Binding a DUF6950 family protein with a helical minibinder

The site on this bacterial DUF6950 family protein mixes aliphatic and aromatic side chains with polar and charged ones, spread over helix, strand and loop. A binder must cover the nonpolar groups while compensating any polar group that it takes out of water.

Target: MARLIDWQSRLTDYLIATARTPFRPGQQDCALWVAGAVAEMTGENPAPNADYSTIKAGLNVLKSLGFDDHVAFVAAHFEAVHPAFAQPGDIAVVAGDLDQSLGIVLGETVAVLKSSGWGHVPASTATQVFRV

Starting binder, 94 residues: MELKEILVKIGLEEEKAEKLAKAYEKFVDKKSFEKLAKYGGELLEAVENGVDWEAEKAKYIVLVDLLGQDLKDPEAKKIYYEAMAKIEKLAKKN

Every structure and every verdict on binding here comes from computation, not measurement. All edits are in the binder, and each variant is compared with the parent sequence, the best design up to that point.

1. D65S removes a carboxylate from helix 4. The starting binder has no reliable placement on the target, so D65 has no assignable partners. On this prediction, D65S would make binding weaker. The variant is also unplaced, leaving no contacts to explain the loss.

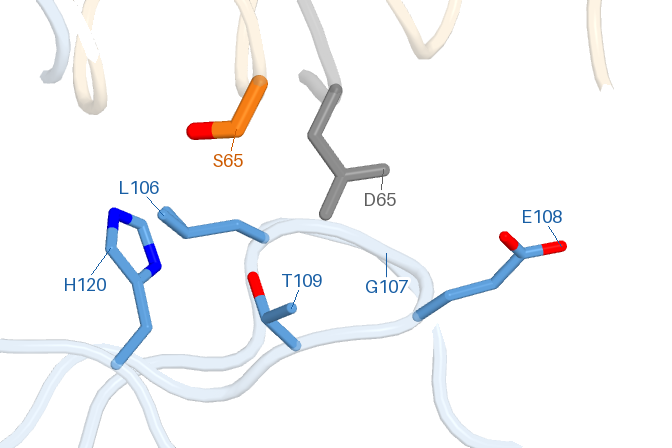
D65S is shown near target L106, G107, E108, T109 and H120, with the old side chain gray, the new one orange and target residues blue. Each close-up shows one of several predicted models, with close polar atoms joined by dashes; the discussion ignores those that don't recur across predictions.

2. Y39M+D65R replaces a ring in helix 3 and reverses a charge in helix 4, both without established partners. Carrying these edits, the binder is predicted to interact more weakly than the parent sequence. Its placement remains uncertain, as does the cause.

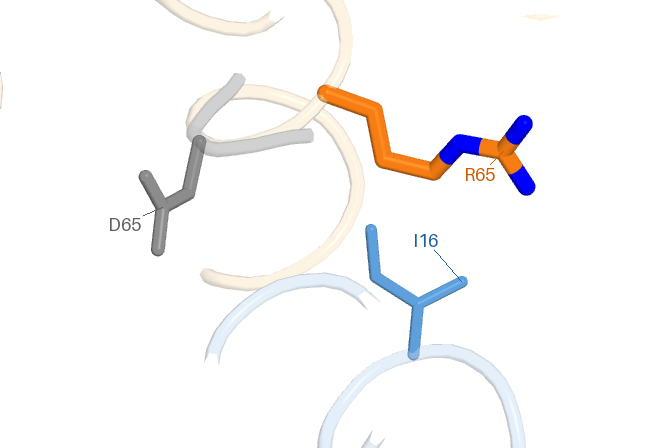
D65R is shown near target I16, with the old binder laid onto the new pose.

3. A55V enlarges a helix 4 alanine that has no assignable contacts. With this edit, predicted binding goes up, and the variant becomes the parent sequence. The binder now takes a definite position, with V55 against target R20. The branched side chain probably offers more nonpolar surface to the arginine's methylene groups.

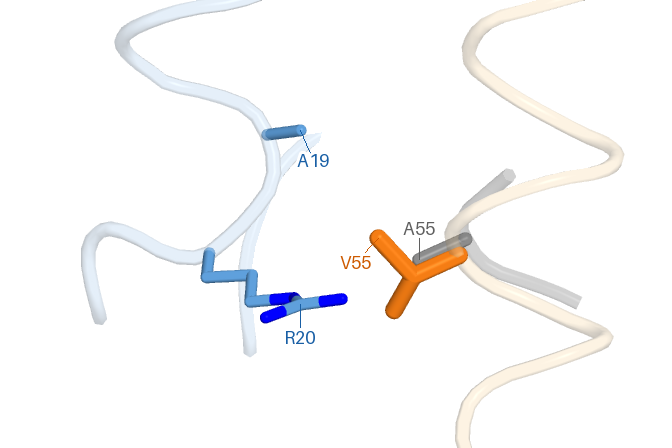
A55V is shown with target A19 and R20.

4. L67S+Q69H alters helix 4, where L67 rests on target Q8 and Q69 on target P88 and G107. The computed binding call is a loss. S67 has no lasting partner, H69 keeps only P88, and binder K35 and L66 release target T12. Reduced packing is a plausible cause, though neither edit is isolated.

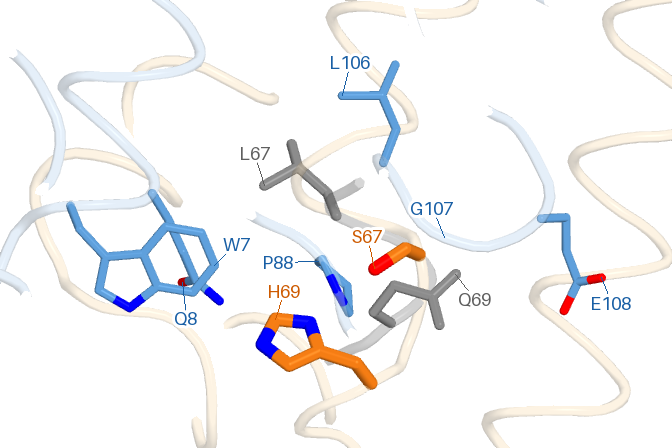
L67S+Q69H is shown with target Q8, P88, G107 and their neighbours.

5. D52K+D70L replaces two acids: loop residue D52, salt-bridged to target R20, and D70 in helix 4, hydrogen-bonded to target Q8. The predicted effect is strongly unfavorable, and the binder loses its defined placement. Lysine may repel the arginine, and a leucine side chain cannot supply the hydrogen bond.

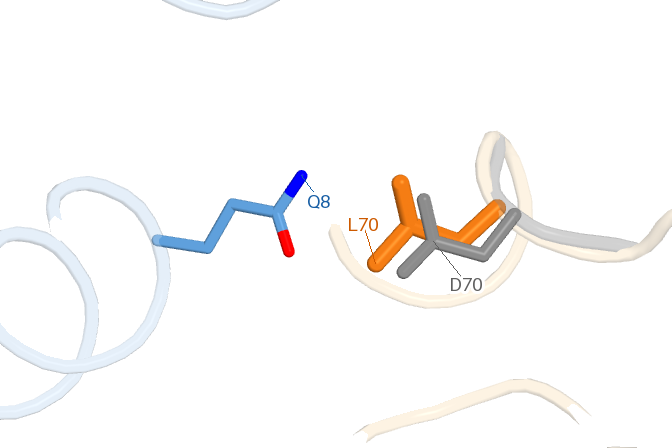
D70L is shown with target Q8.

6. L66F+Q69R changes helix 4 where L66 nestles among target Q8, L11, T12 and L106, and Q69 meets target P88 and G107. On this prediction, binding would be much weaker. No dependable complex emerges, perhaps because one or both larger side chains crowd the surface.

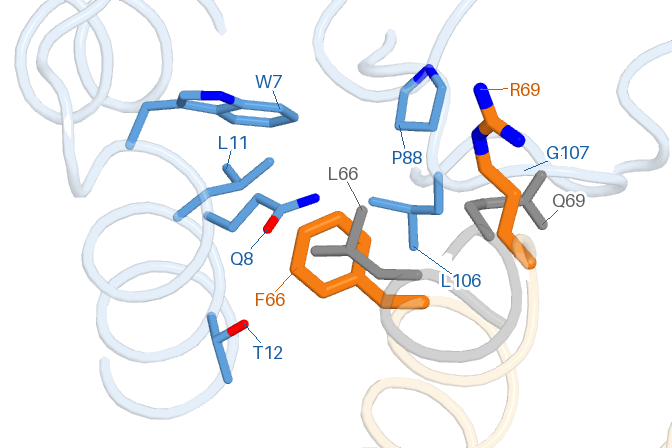
L66F+Q69R is shown with target W7, Q8, L11, T12, P88, L106 and G107.

7. F27D+I61L edits F27 in helix 2, which has no persistent target contact, and I61 in helix 4, which touches target H120. The modelled interaction is far weaker than that of the parent sequence, and its geometry becomes uncertain. Exchanging an aromatic ring for a charge may disturb the binder's own fold.

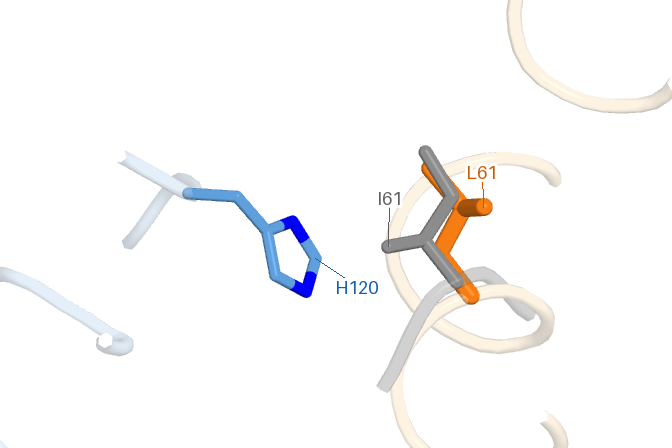
I61L is shown with target H120.

8. V62A+Q69S shortens two helix 4 residues: V62, against target L15, L106 and W118, and Q69, against target P88 and G107. Predicted binding rises sharply, and both edits enter the parent sequence. A62 retains only W118 and S69 grazes P88. Binder E88 loses its hydrogen bond to target H120, but the backbone of binder A58 gains one, and binder K35 bonds to the backbone of target S9. Smaller side chains may let the helix seat better, although their contributions cannot be separated.

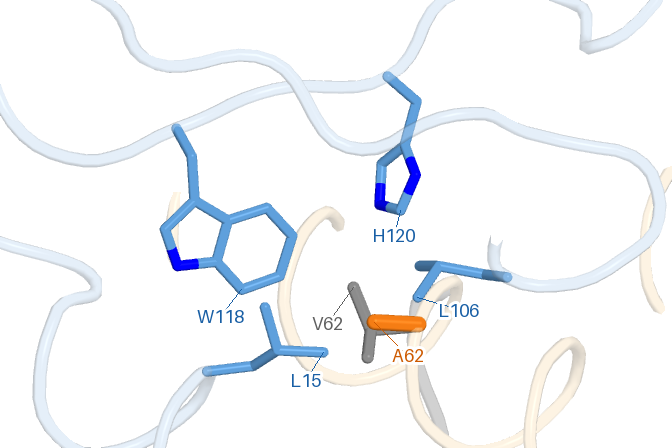
V62A is shown with target L15, L106, W118 and H120.

9. A58D adds charge to helix 4, where A58 lies on target W118 and bonds through its backbone to target H120. The computed call is a large loss. D58 touches H120 without that bond. New contacts appear elsewhere, but binder K35 loses hydrogen bonds and binder D52 its salt bridge, suggesting that the larger side chain displaces the binder.

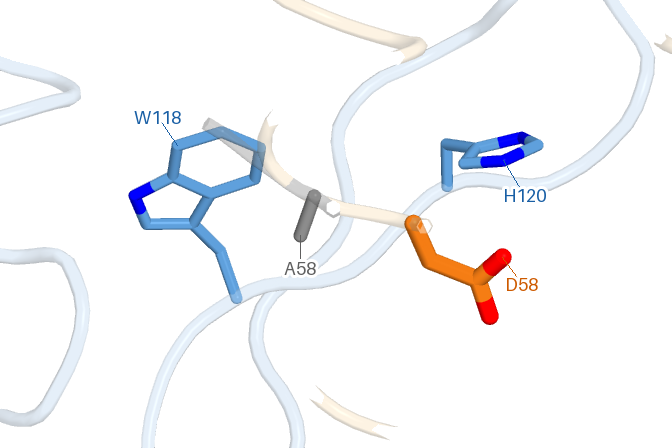
A58D is shown with target W118 and H120.

10. A58K+M84A replaces the same alanine and trims M84 in helix 5, which brushes target T109. The prediction is strongly unfavorable. A84 has no lasting contact, while K58, like D58, touches target H120 and gives up the backbone bond and target W118. Similar behaviour with opposite charges points to size, though M84A may contribute.

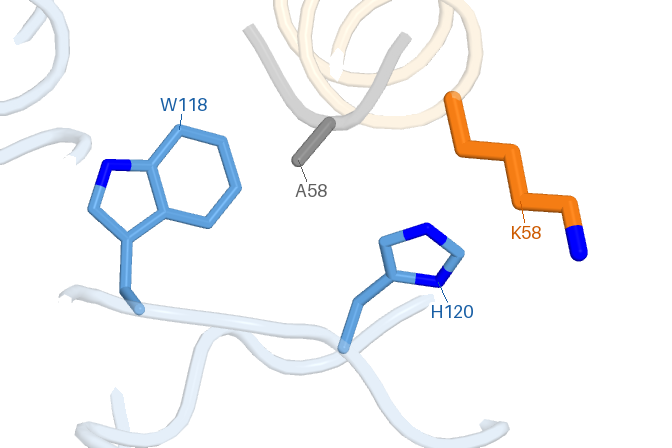
A58K is shown with target W118 and H120.

11. D52E lengthens the loop acid paired with target R20. On this prediction, the edit would weaken binding. E52 keeps the salt bridge, but binder A58 leaves target W118. Accommodating the extra methylene may shift the adjoining helix.

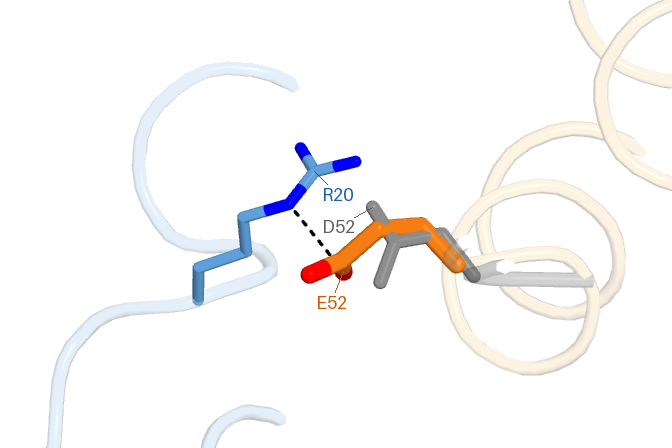
D52E is shown with target R20.

12. K35E+D65E alters two polar networks. K35 in helix 3 hydrogen-bonds to target S9 and T12 and pairs with target D13. D65 lies along target L106 to E108 and hydrogen-bonds to target E108 and T109. Carrying both edits, the binder has a far weaker predicted interaction. E35 merely skims target I16, and E65 disengages. Repulsion from D13 and an overlong acid at position 65 could each contribute.

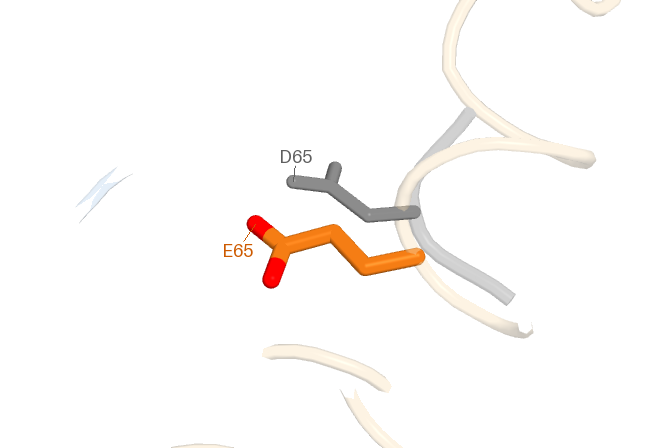
D65E is shown with the old binder laid onto the new pose and no target residue close enough to draw.

13. D29E+L67F changes a loop residue without a regular target partner and the leucine resting on target Q8. With these edits, expected binding goes down. E29 remains unengaged, and F67 meets target T12 instead, so the ring may fit less well than leucine.

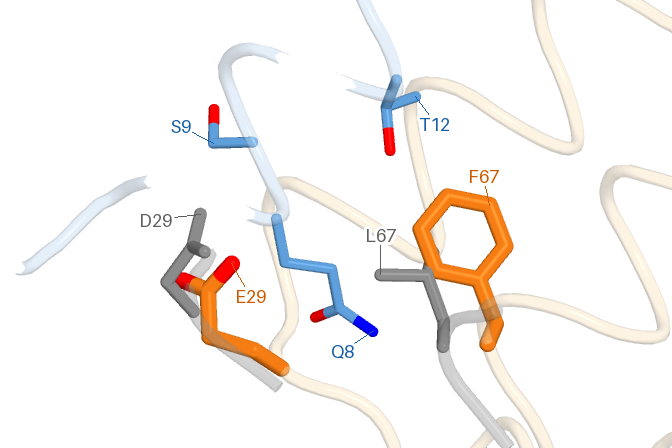
D29E+L67F is shown with target Q8, S9 and T12.

14. S32N+I61L changes S32 in helix 3, which just reaches target S9, and I61, which touches target H120. The computed call is a gain, and both edits join the parent sequence. N32 rests on S9 and hydrogen-bonds to target Q8 and T12, while L61 keeps H120. Binder L66 and M84 add contacts with target P88 and E108, respectively. The amide's new bonds are a plausible cause, though neither edit is tested alone. Tolerance of L61 here casts suspicion on F27D in variant 7.

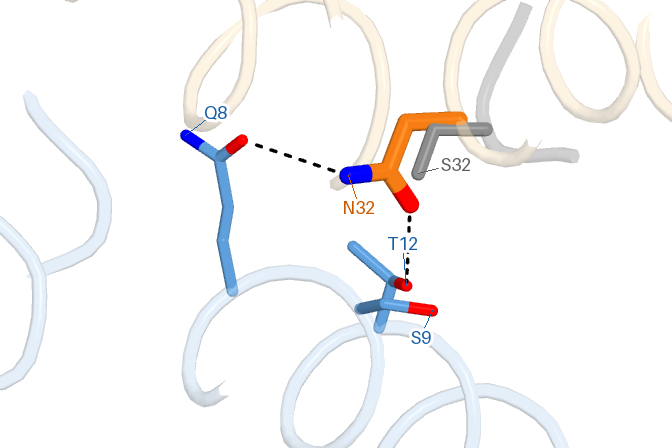
S32N is shown with target Q8, S9 and T12.

15. A58D+D70N replaces the alanine at target W118 and H120 and neutralizes the acid bonded to target Q8. The predicted effect is strongly unfavorable. D58 and N70 touch H120 and Q8, respectively, without hydrogen bonds, and binder N32 loses its bonds too. Displacement from position 58 is again plausible.

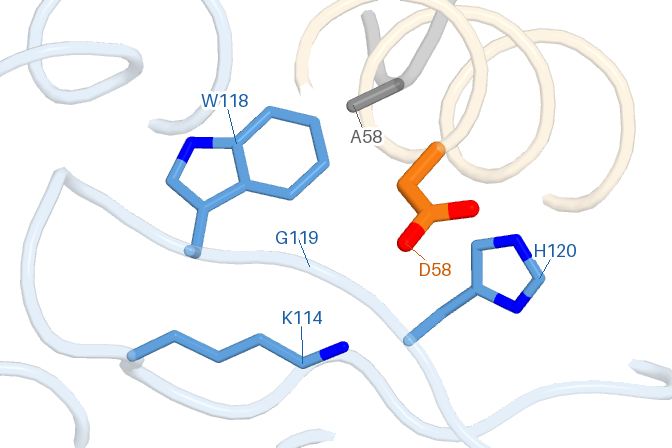
A58D is shown with target K114, W118, G119 and H120.

16. E56D+L66Y shortens a helix 4 acid paired with target R20 and enlarges the leucine among target W7, Q8, L11, P88 and L106. On this prediction, binding would be much weaker. The binder has no reliable placement, as with the earlier ring at position 66. Crowding is a reasonable inference, but both variants carry a second edit.

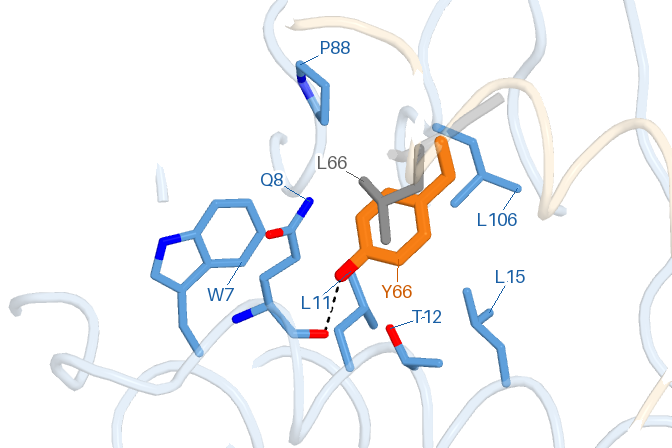
L66Y is shown with target W7, Q8, L11, T12, L15, P88 and L106.

17. S69F+Y81N changes S69, beside target P88, and Y81 in helix 5, against target E108. The modelled interaction is far weaker than that of the parent sequence. F69 keeps P88, N81 scarcely reaches E108, and binder N32 and K35 lose their bonds to target T12 as contacts rearrange. Added bulk at position 69 or lost aromatic packing at 81 may be responsible.

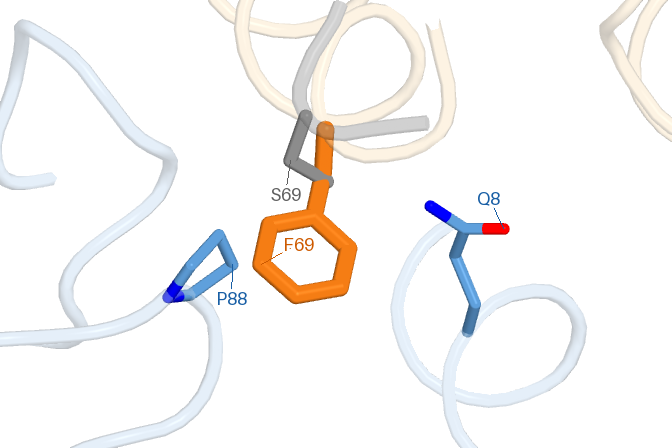
S69F is shown with target Q8 and P88.

The best design is variant 14, carrying S32N+A55V+I61L+V62A+Q69S. It has a confidently modelled interface and is predicted to bind far better than the starting binder.

Final binder: MELKEILVKIGLEEEKAEKLAKAYEKFVDKKNFEKLAKYGGELLEAVENGVDWEVEKAKYLALVDLLGSDLKDPEAKKIYYEAMAKIEKLAKKN

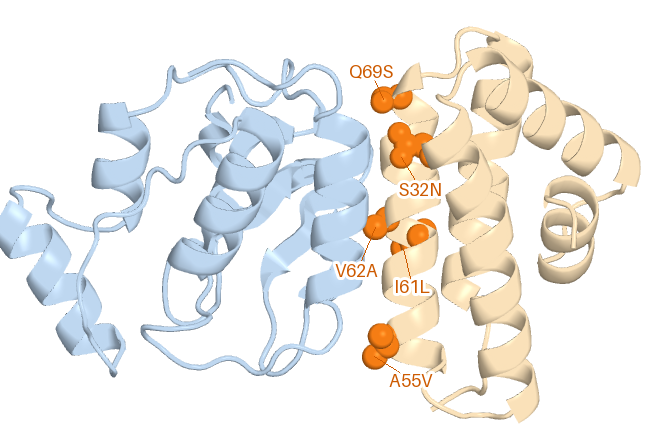
The final complex is shown with the target pale blue, the binder pale orange and side chains that differ from the start as orange spheres.

The predictions favor a binder whose helix 4 presents small residues: alanines at 58 and 62 against target W118, and serine at 69 against target P88. Aliphatic side chains supply packing around them, with V55 on target R20, L61 on target H120, L67 on target Q8, and L66 among target W7, L11 and L106.

Polar anchors surround this core. Binder N32, K35 and D70 offer an amide, a cation and an acid to the target helix from Q8 to D13. Binder D52 and E56 pair with target R20, binder D65 bonds to target E108 and T109, and helix 5 covers target E108. The predictions disfavor larger, charged residues at 58 and a longer acid at 52. Less certainly, since the evidence comes from paired edits, they also disfavor rings at 66, 67 or 69 and charge reversal at 35, 52 or 65.